Interviewer: The site on this cupin-superfamily mannose-6-phosphate isomerase from Flavobacteriales is mostly loop, with prolines and oily side chains set among charged ones. How does a nanobody cover the greasy parts while satisfying the polar ones?

The target sequence is: MKKQFWLFGSKVSVLQGSEDTEGRFDLVEGIFPVGSRSPFHVHTKYSETLYVLDGEALIITPGGKSIVKAGDHLFIPQNTPHAVHNNSENQELKALAVASPSGFGTLIRAVGLDVIEGQVQPSGEHDFQLVQKILHDLGDEILPPPQV

The starting nanobody is: QVQLQESGGGLVQAGGSLRLSCAASGSNVIVIGMGWYRQAPGKEREFVAGIGSNKKTYYADSVKGRFTISRDNAKNTVYLQMNSLKPEDTAVYYCAVPVLKFKWSRGEWEGKPPYWGQGTQVTVSS

Folding the sequences together gives this model.
């Protein structure tokens, strides 16, 4: 049974991490509930590929919006500010993310809140001082969104 | 909490320039992204420009090539150089930083990012 974490409104699992891949990539599964939005952010030390398994993702960048449907993928180059939103009003978004090289899996394991079975939201808040430290170490950054 | 102090607004003729600045202060705040938004009379607030602590920049299409955002990380200060101003740029300009809290009941960052300053008026006459 895979270990799940709450991370900024999503349930995420590190399927393969740095220890498995010798730092070459992380493979992450994410479940975005209806209404879920990631923060607008950038990865300065790794790229990200999002592959949608079920539902529909809205990817927001400074250059615009992209819709990614089930069976499709989107490559997000290193240094590309973006956010991932669940684009459906009635369906969970389920997706795989490949972060290359490893970094995202480290964030999840360091600051993610344990998912307890039956839970619809976490029982606590993120340790945001730790979040800021880990983001800084990974070269990740939270940014003002280009849309209000 | 973060406190934001904008300055540099004013009245300018079309084709002119202004430089806005905003200092961010507050205890134990690591200033990460910073940005500018604006609100014209009778309109919704809109994004203008953003900048990361690594100084990577991004802009609304309406201001690309005319406005330049920059920052001084040692001073936690963000700047907006506005060139080739048009009457359409008339607005209150707000300095902003993103919120680092999540509000579970709404599925979004608490307080709807970003934190706002008081704003500074920019008026561009024709």

Designer: We can only ask what the predictions favor. Every structure and binding outcome here is computed, and none is measured. Numbering runs sequentially along each chain, without an antibody scheme. Changes are always in the binder, and the starting design is the first running best.

Interviewer: What is the predicted binding consequence of changing glycine 35 to aspartate, in CDR1?

Designer: Greatly reduced binding. Gly35 just brushes the target's Pro144, and with aspartate no reliable complex emerges. There is probably little room for a side chain here, particularly a charged one.

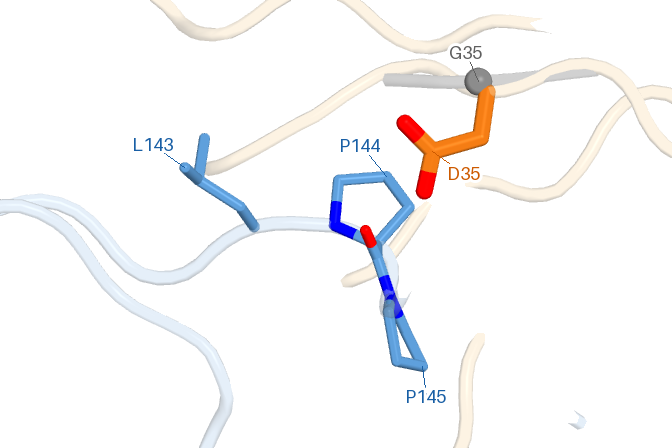
Glycine 35 to aspartate is overlaid on the earlier pose near Leu143, Pro144 and Pro145, with old side chains gray, new ones orange and target residues blue. Only one of the repeated predictions is pictured each time, with dashes for its possible hydrogen bonds; the text goes by what most predictions agree on, which may be fewer bonds.

Interviewer: Take glycine 33 to arginine in CDR1 with glycine 52 to serine in CDR2. Is that mutant likely to gain or lose affinity?

Designer: Likely to lose a great deal. Gly33 makes a backbone-to-backbone hydrogen bond with target Ile142, and Gly52 grazes Glu141 and Leu143. The mutant has no dependable pose. Added side chains may hold the backbones apart, but neither change can be singled out.

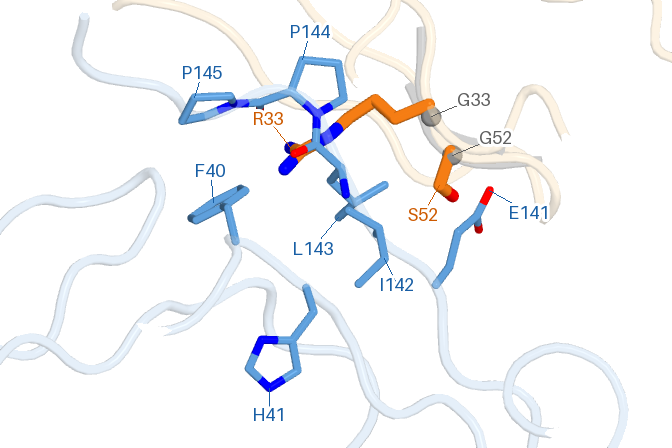
Glycine 33 to arginine and glycine 52 to serine are overlaid on the earlier pose beside target Glu141, Ile142 and Leu143.

Interviewer: What affinity change is expected from isoleucine 51 to leucine, in CDR2?

Designer: A large decrease, with no trustworthy pose. Ile51 makes only glancing contact with target Leu143, so the contacts don't explain it. Its branching may help shape the binder's own loop.

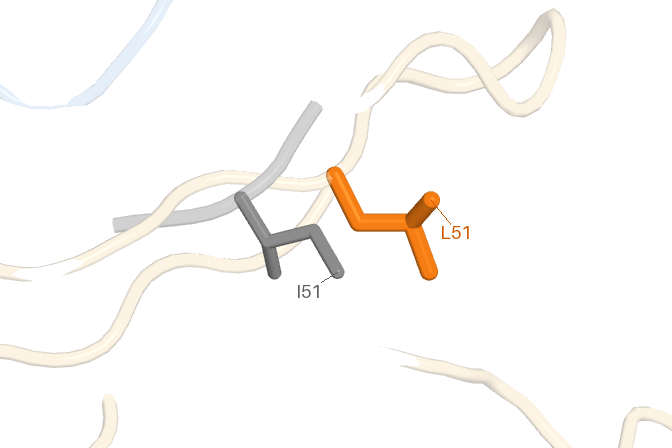
Isoleucine 51 to leucine is shown, with no target residue near enough to draw.

Interviewer: Is predicted binding lower or higher after isoleucine 32 to valine in CDR1 and tyrosine 58 to arginine in CDR2?

Designer: Much lower. Ile32 rests against target Ile142. Tyr58 lies against the target's Phe40, Pro62 and Leu143 and hydrogen-bonds to the Pro144 backbone. The mutant finds no convincing pose, and either altered hydrophobic contact could be responsible.

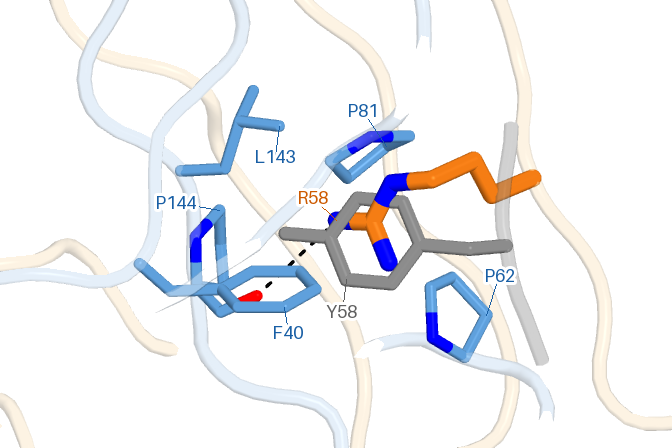
Tyrosine 58 to arginine is shown among target Phe40, Pro62, Pro81, Leu143 and Pro144.

Interviewer: With serine 53 to threonine, in CDR2, can the mutant out-bind the running best in the predictions?

Designer: No, it roughly ties. Threonine keeps the hydroxyl, and like serine it hydrogen-bonds to target Glu141 through both backbone and side chain. The binder's Trp116 picks up contact with target Val148, without clear benefit. Serine stays.

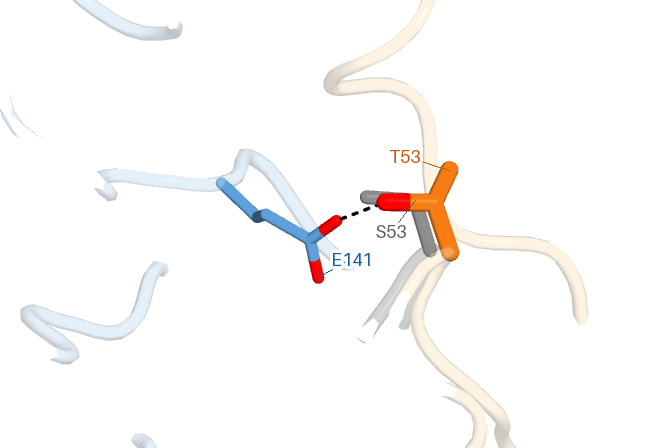
Serine 53 to threonine is shown beside target Glu141.

Interviewer: Would proline 98 to glycine, in CDR3, be expected to bind better or worse?

Designer: Far worse. Pro98 nestles against the target's Ile142, Leu143 and Pro144, and the glycine mutant cannot be placed with confidence. Glycine removes both a nonpolar surface and a backbone restraint, and either loss could matter.

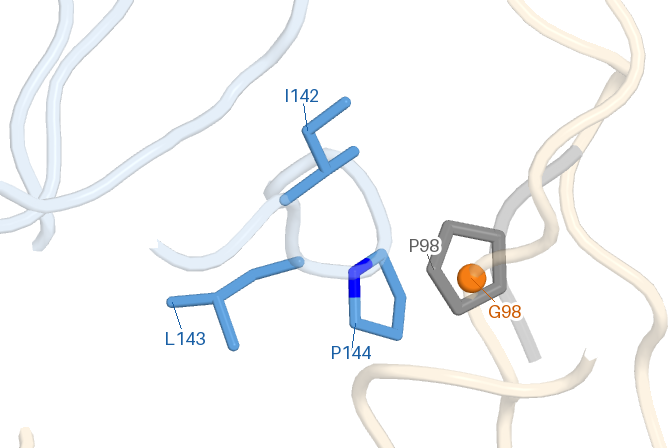
Proline 98 to glycine is shown against target Ile142, Leu143 and Pro144.

Interviewer: Summarise the predicted effect of tyrosine 58 to arginine on its own.

Designer: Sharply reduced binding, again without a reliable pose. This change therefore suffices without the valine at 32. A flexible, charged side chain seems a poor substitute for a ring lying against the target's Phe40, Pro62 and Leu143.

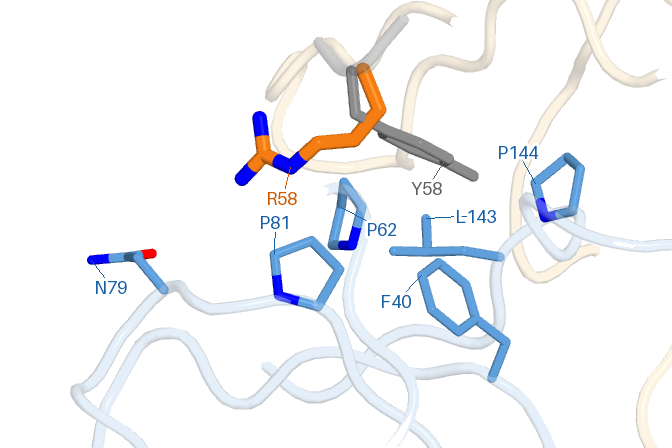
Tyrosine 58 to arginine is overlaid on the earlier pose near target Phe40, Pro62, Leu143 and Pro144.

Interviewer: Is tyrosine 58 to serine, with arginine 106 to lysine in CDR3, likely to gain or lose affinity?

Designer: Likely to lose heavily, and no credible pose appears. Serine has a hydroxyl but lacks tyrosine's reach and ring. Arg106 only skims target Gly35, so I suspect position 58, though the pair doesn't isolate it.

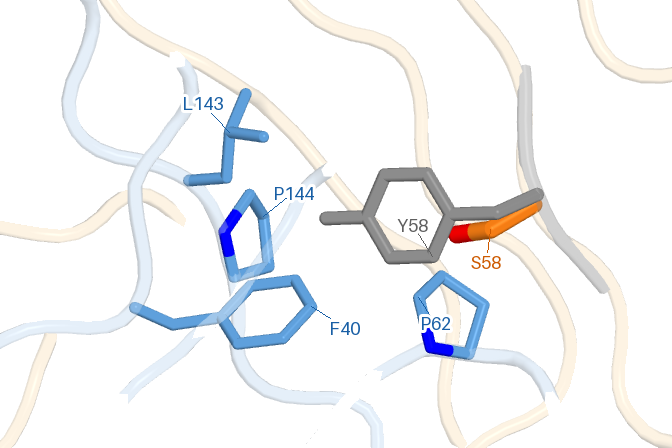
Tyrosine 58 to serine is overlaid on the earlier pose near target Phe40, Pro62, Leu143 and Pro144.

Interviewer: What is expected from phenylalanine 102 to glutamine with glycine 107 to serine, both in CDR3?

Designer: A decrease in predicted affinity. Phe102 sits against target Phe8 and Gly9, whereas glutamine merely brushes His126 and Phe128. Position 107 loses its light touch on target Gly35, Ser36 and Arg37. The pose shifts, and although the binder's Tyr37 gains contacts, Tyr58 leaves target Phe40 and Pro62. That lost packing may contribute.

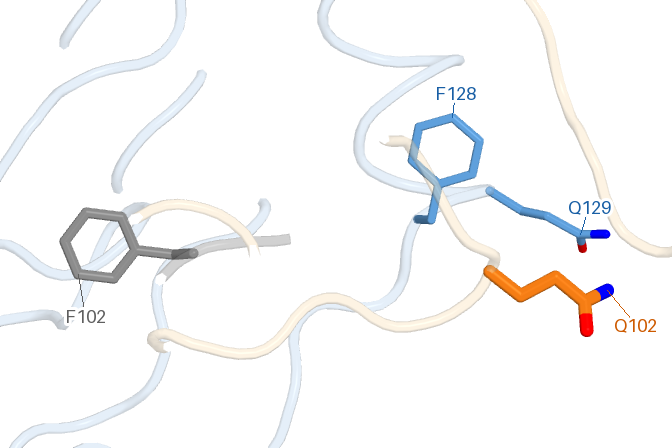
Phenylalanine 102 to glutamine is shown near target Phe128 and Gln129, with the old binder overlaid on the new pose.

Interviewer: Is modelled binding lower or higher after asparagine 54 to glycine in CDR2 and phenylalanine 102 to lysine?

Designer: Higher, and this becomes the running best. Asn54 only grazes target Thr44 and Glu141. In the shifted pose, the backbones of Gly54, Lys55 and Lys56 all hydrogen-bond to Glu141, replacing the bonds from Ser53, and Lys56 lies against target Val42. Lys102 trades the target's Phe8 and Gly9 for packing against Glu125. Glycine may let the loop curl around one carboxylate while lysine suits the other, but the credit cannot be divided.

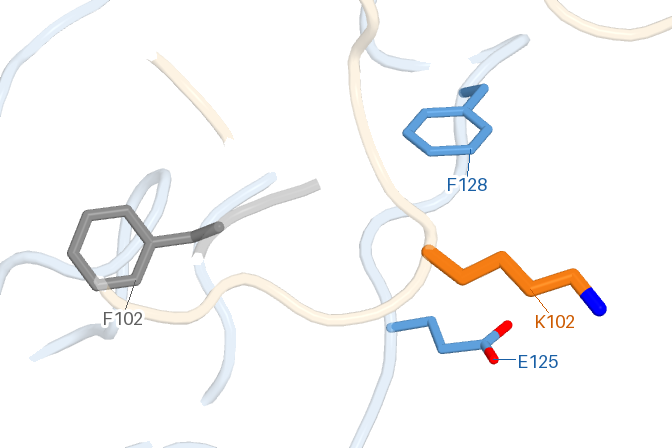
Phenylalanine 102 to lysine is shown near target Glu125 and Phe128, with the old binder overlaid on the new pose.

Interviewer: Is glycine 35 to arginine predicted to out-bind that running best?

Designer: No, it falls far short. The glycine still lies just beside target Pro144, and arginine leaves no dependable pose. Since both charges fare badly here, crowding is a likelier explanation than the sign of the charge.

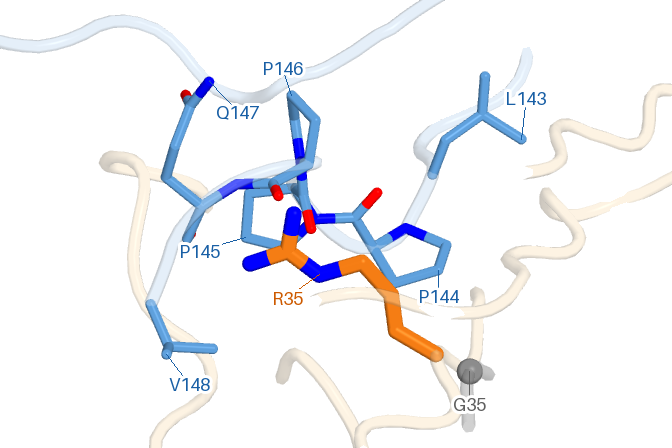
Glycine 35 to arginine is overlaid on the earlier pose beside target residues Leu143 through Val148.

Interviewer: Would proline 114 to aspartate, in CDR3, be expected to bind better or worse?

Designer: Better, so it is carried forward. Neither residue touches the target consistently, which suggests an indirect effect on the loop's shape. Elsewhere in CDR3, Trp104 now settles against target Pro39 and Ile142, and Ser105 makes a backbone-to-backbone hydrogen bond with target Gly9.

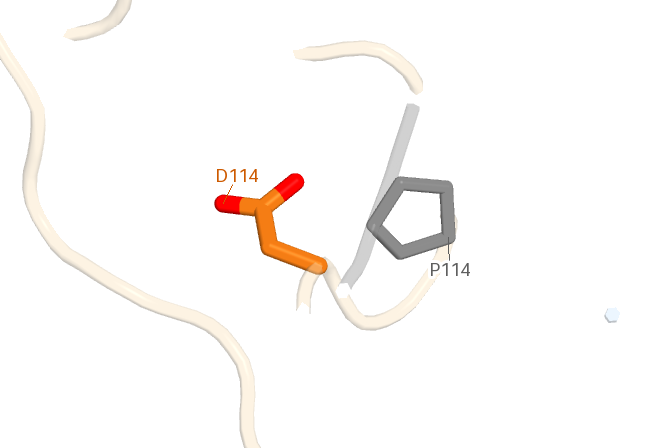
Proline 114 to aspartate is shown, with no target residue near enough to draw.

Interviewer: And the predicted consequence of proline 113 to tryptophan, next door?

Designer: Greatly reduced binding. Pro113 fits against target Pro145, which the bigger tryptophan hardly reaches. The pose moves, and although the binder's Pro98 and Leu100 gain packing, the contacts just acquired by Trp104 and Ser105 disappear. This proline probably helps position the loop.

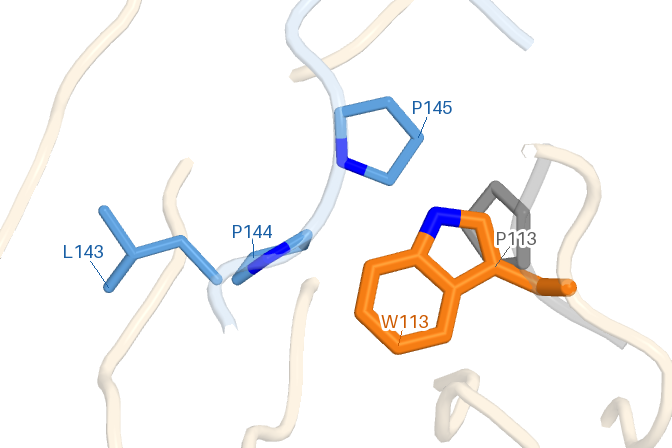
Proline 113 to tryptophan is shown near target Leu143, Pro144 and Pro145.

Interviewer: Combine proline 113 to tryptophan with glycine 111 to aspartate, also in CDR3. Is a gain or a loss likely?

Designer: A large loss of affinity is likely. Asp111 only grazes target Arg37, and Trp113 leaves Pro145 for Pro39. In the altered pose, the binder's Trp104 loses Pro39, Lys56 loses Val42 and Tyr58 loses Pro62. The tryptophan alone already brings a large drop, and aspartate doesn't rescue it.

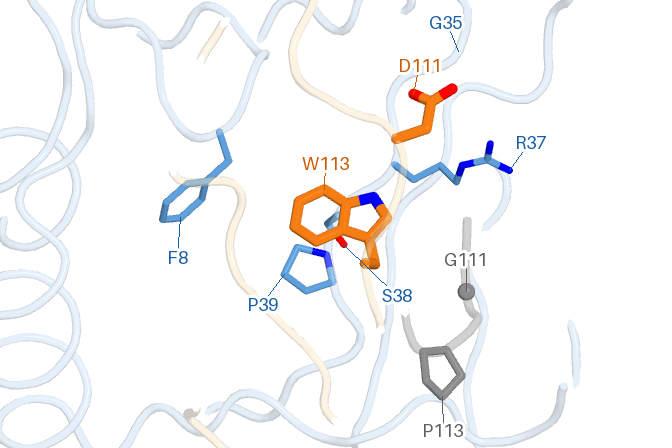
Proline 113 to tryptophan and glycine 111 to aspartate are shown near target Arg37, Ser38 and Pro39, with the old binder overlaid on the new pose.

Interviewer: What affinity change is expected from glycine 111 to aspartate with tryptophan 104 to tyrosine?

Designer: None to speak of, and neither is kept. Where Gly111 brushes target Arg37, aspartate forms a salt bridge. Tyr104, however, gives up tryptophan's packing on target Pro39 and Ile142 and only skims Phe8 and Phe128. The binder's Ser105 and Trp109 gain contacts too, so gains and losses may cancel.

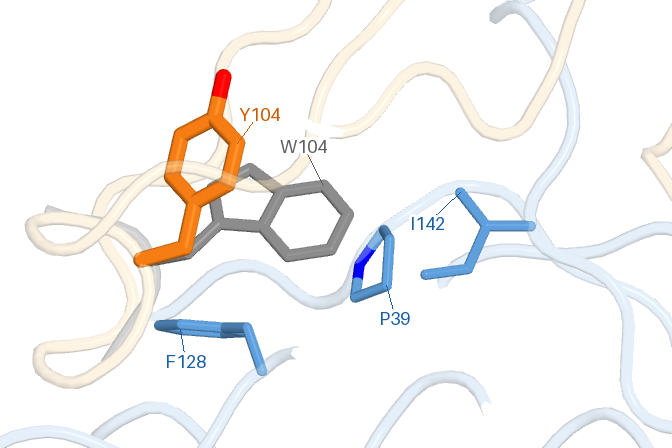
Tryptophan 104 to tyrosine is shown near target Pro39, Phe128 and Ile142.

Interviewer: Is predicted binding lower or higher after glycine 52 to arginine and glycine 107 to leucine?

Designer: Far lower, with no reliable complex. Gly52 lies lightly against target Glu141 through Leu143, and Gly107 against Phe8, Gly9 and Gly35 through Arg37. Either spot may be too tight for a bulky side chain.

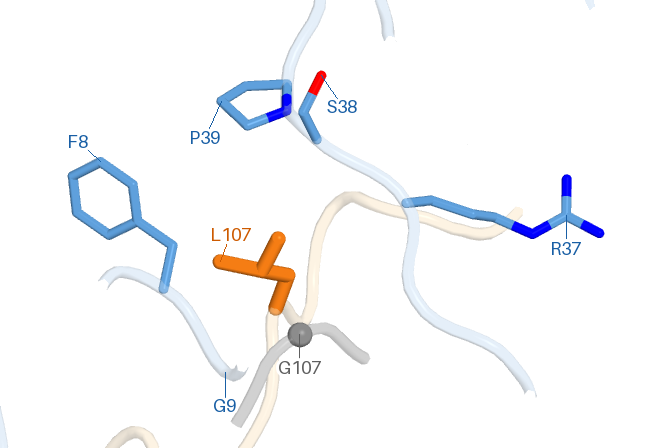
Glycine 107 to leucine is shown near target Phe8, Gly9, Arg37, Ser38 and Pro39.

Interviewer: Can tyrosine 58 to phenylalanine, with glutamate 110 to phenylalanine in CDR3, beat the running best in the predictions?

Designer: No, it falls well short. Phe58 still meets target Phe40, Leu143 and Pro144, but loses Pro62, Pro81 and the hydrogen bond to the Pro144 backbone. Phe110 swaps a backbone hydrogen bond to target Arg37 for packing on Phe8 and Arg37 through Pro39. The pose shifts, moving the binder's Trp104 and costing Ser105 its bond to Gly9. The missing hydroxyl may matter, but so may the added ring.

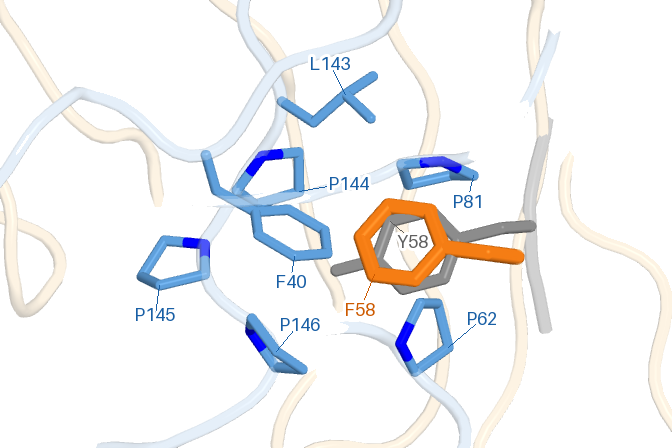
Tyrosine 58 to phenylalanine is shown among target Phe40, Pro62, Pro81, Leu143 and Pro144.

Interviewer: Which design comes out best overall?

Designer: The one carrying asparagine 54 to glycine, phenylalanine 102 to lysine and proline 114 to aspartate. It is predicted to bind far better than the start, with a confidently modelled interface.

Its sequence is: QVQLQESGGGLVQAGGSLRLSCAASGSNVIVIGMGWYRQAPGKEREFVAGIGSGKKTYYADSVKGRFTISRDNAKNTVYLQMNSLKPEDTAVYYCAVPVLKKKWSRGEWEGKPDYWGQGTQVTVSS

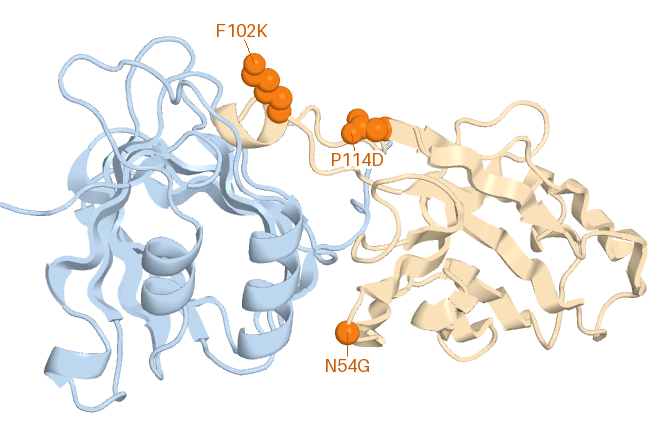
The final complex has the target in pale blue, the binder in pale orange and side chains that differ from the start as orange spheres.

Interviewer: So what does this target want from a binder?

Designer: The predictions favor close cover of its stretch from Glu141 to Val148. The binder's Tyr58 supplies a ring for the patch around Phe40 and a hydroxyl for the Pro144 backbone. Compact prolines at binder positions 98 and 113 meet Pro144 and Pro145, while framework Tyr37, Phe47 and Trp116 cover the target's tail.

For the target's acidic groups, they favor backbone hydrogen bonds from binder positions 54 to 56 to Glu141, with glycine at 54, and lysine at 102 beside Glu125. In CDR3, Trp104 and Trp109 provide broad nonpolar faces around target Pro39, apparently helped from a distance by Asp114.

They disfavor charged side chains at binder position 35, leucine at 51, and replacing Tyr58, Pro98 or Pro113. Enlarging the glycines at 33, 52 and 107 also looks risky, though those changes appear only in pairs.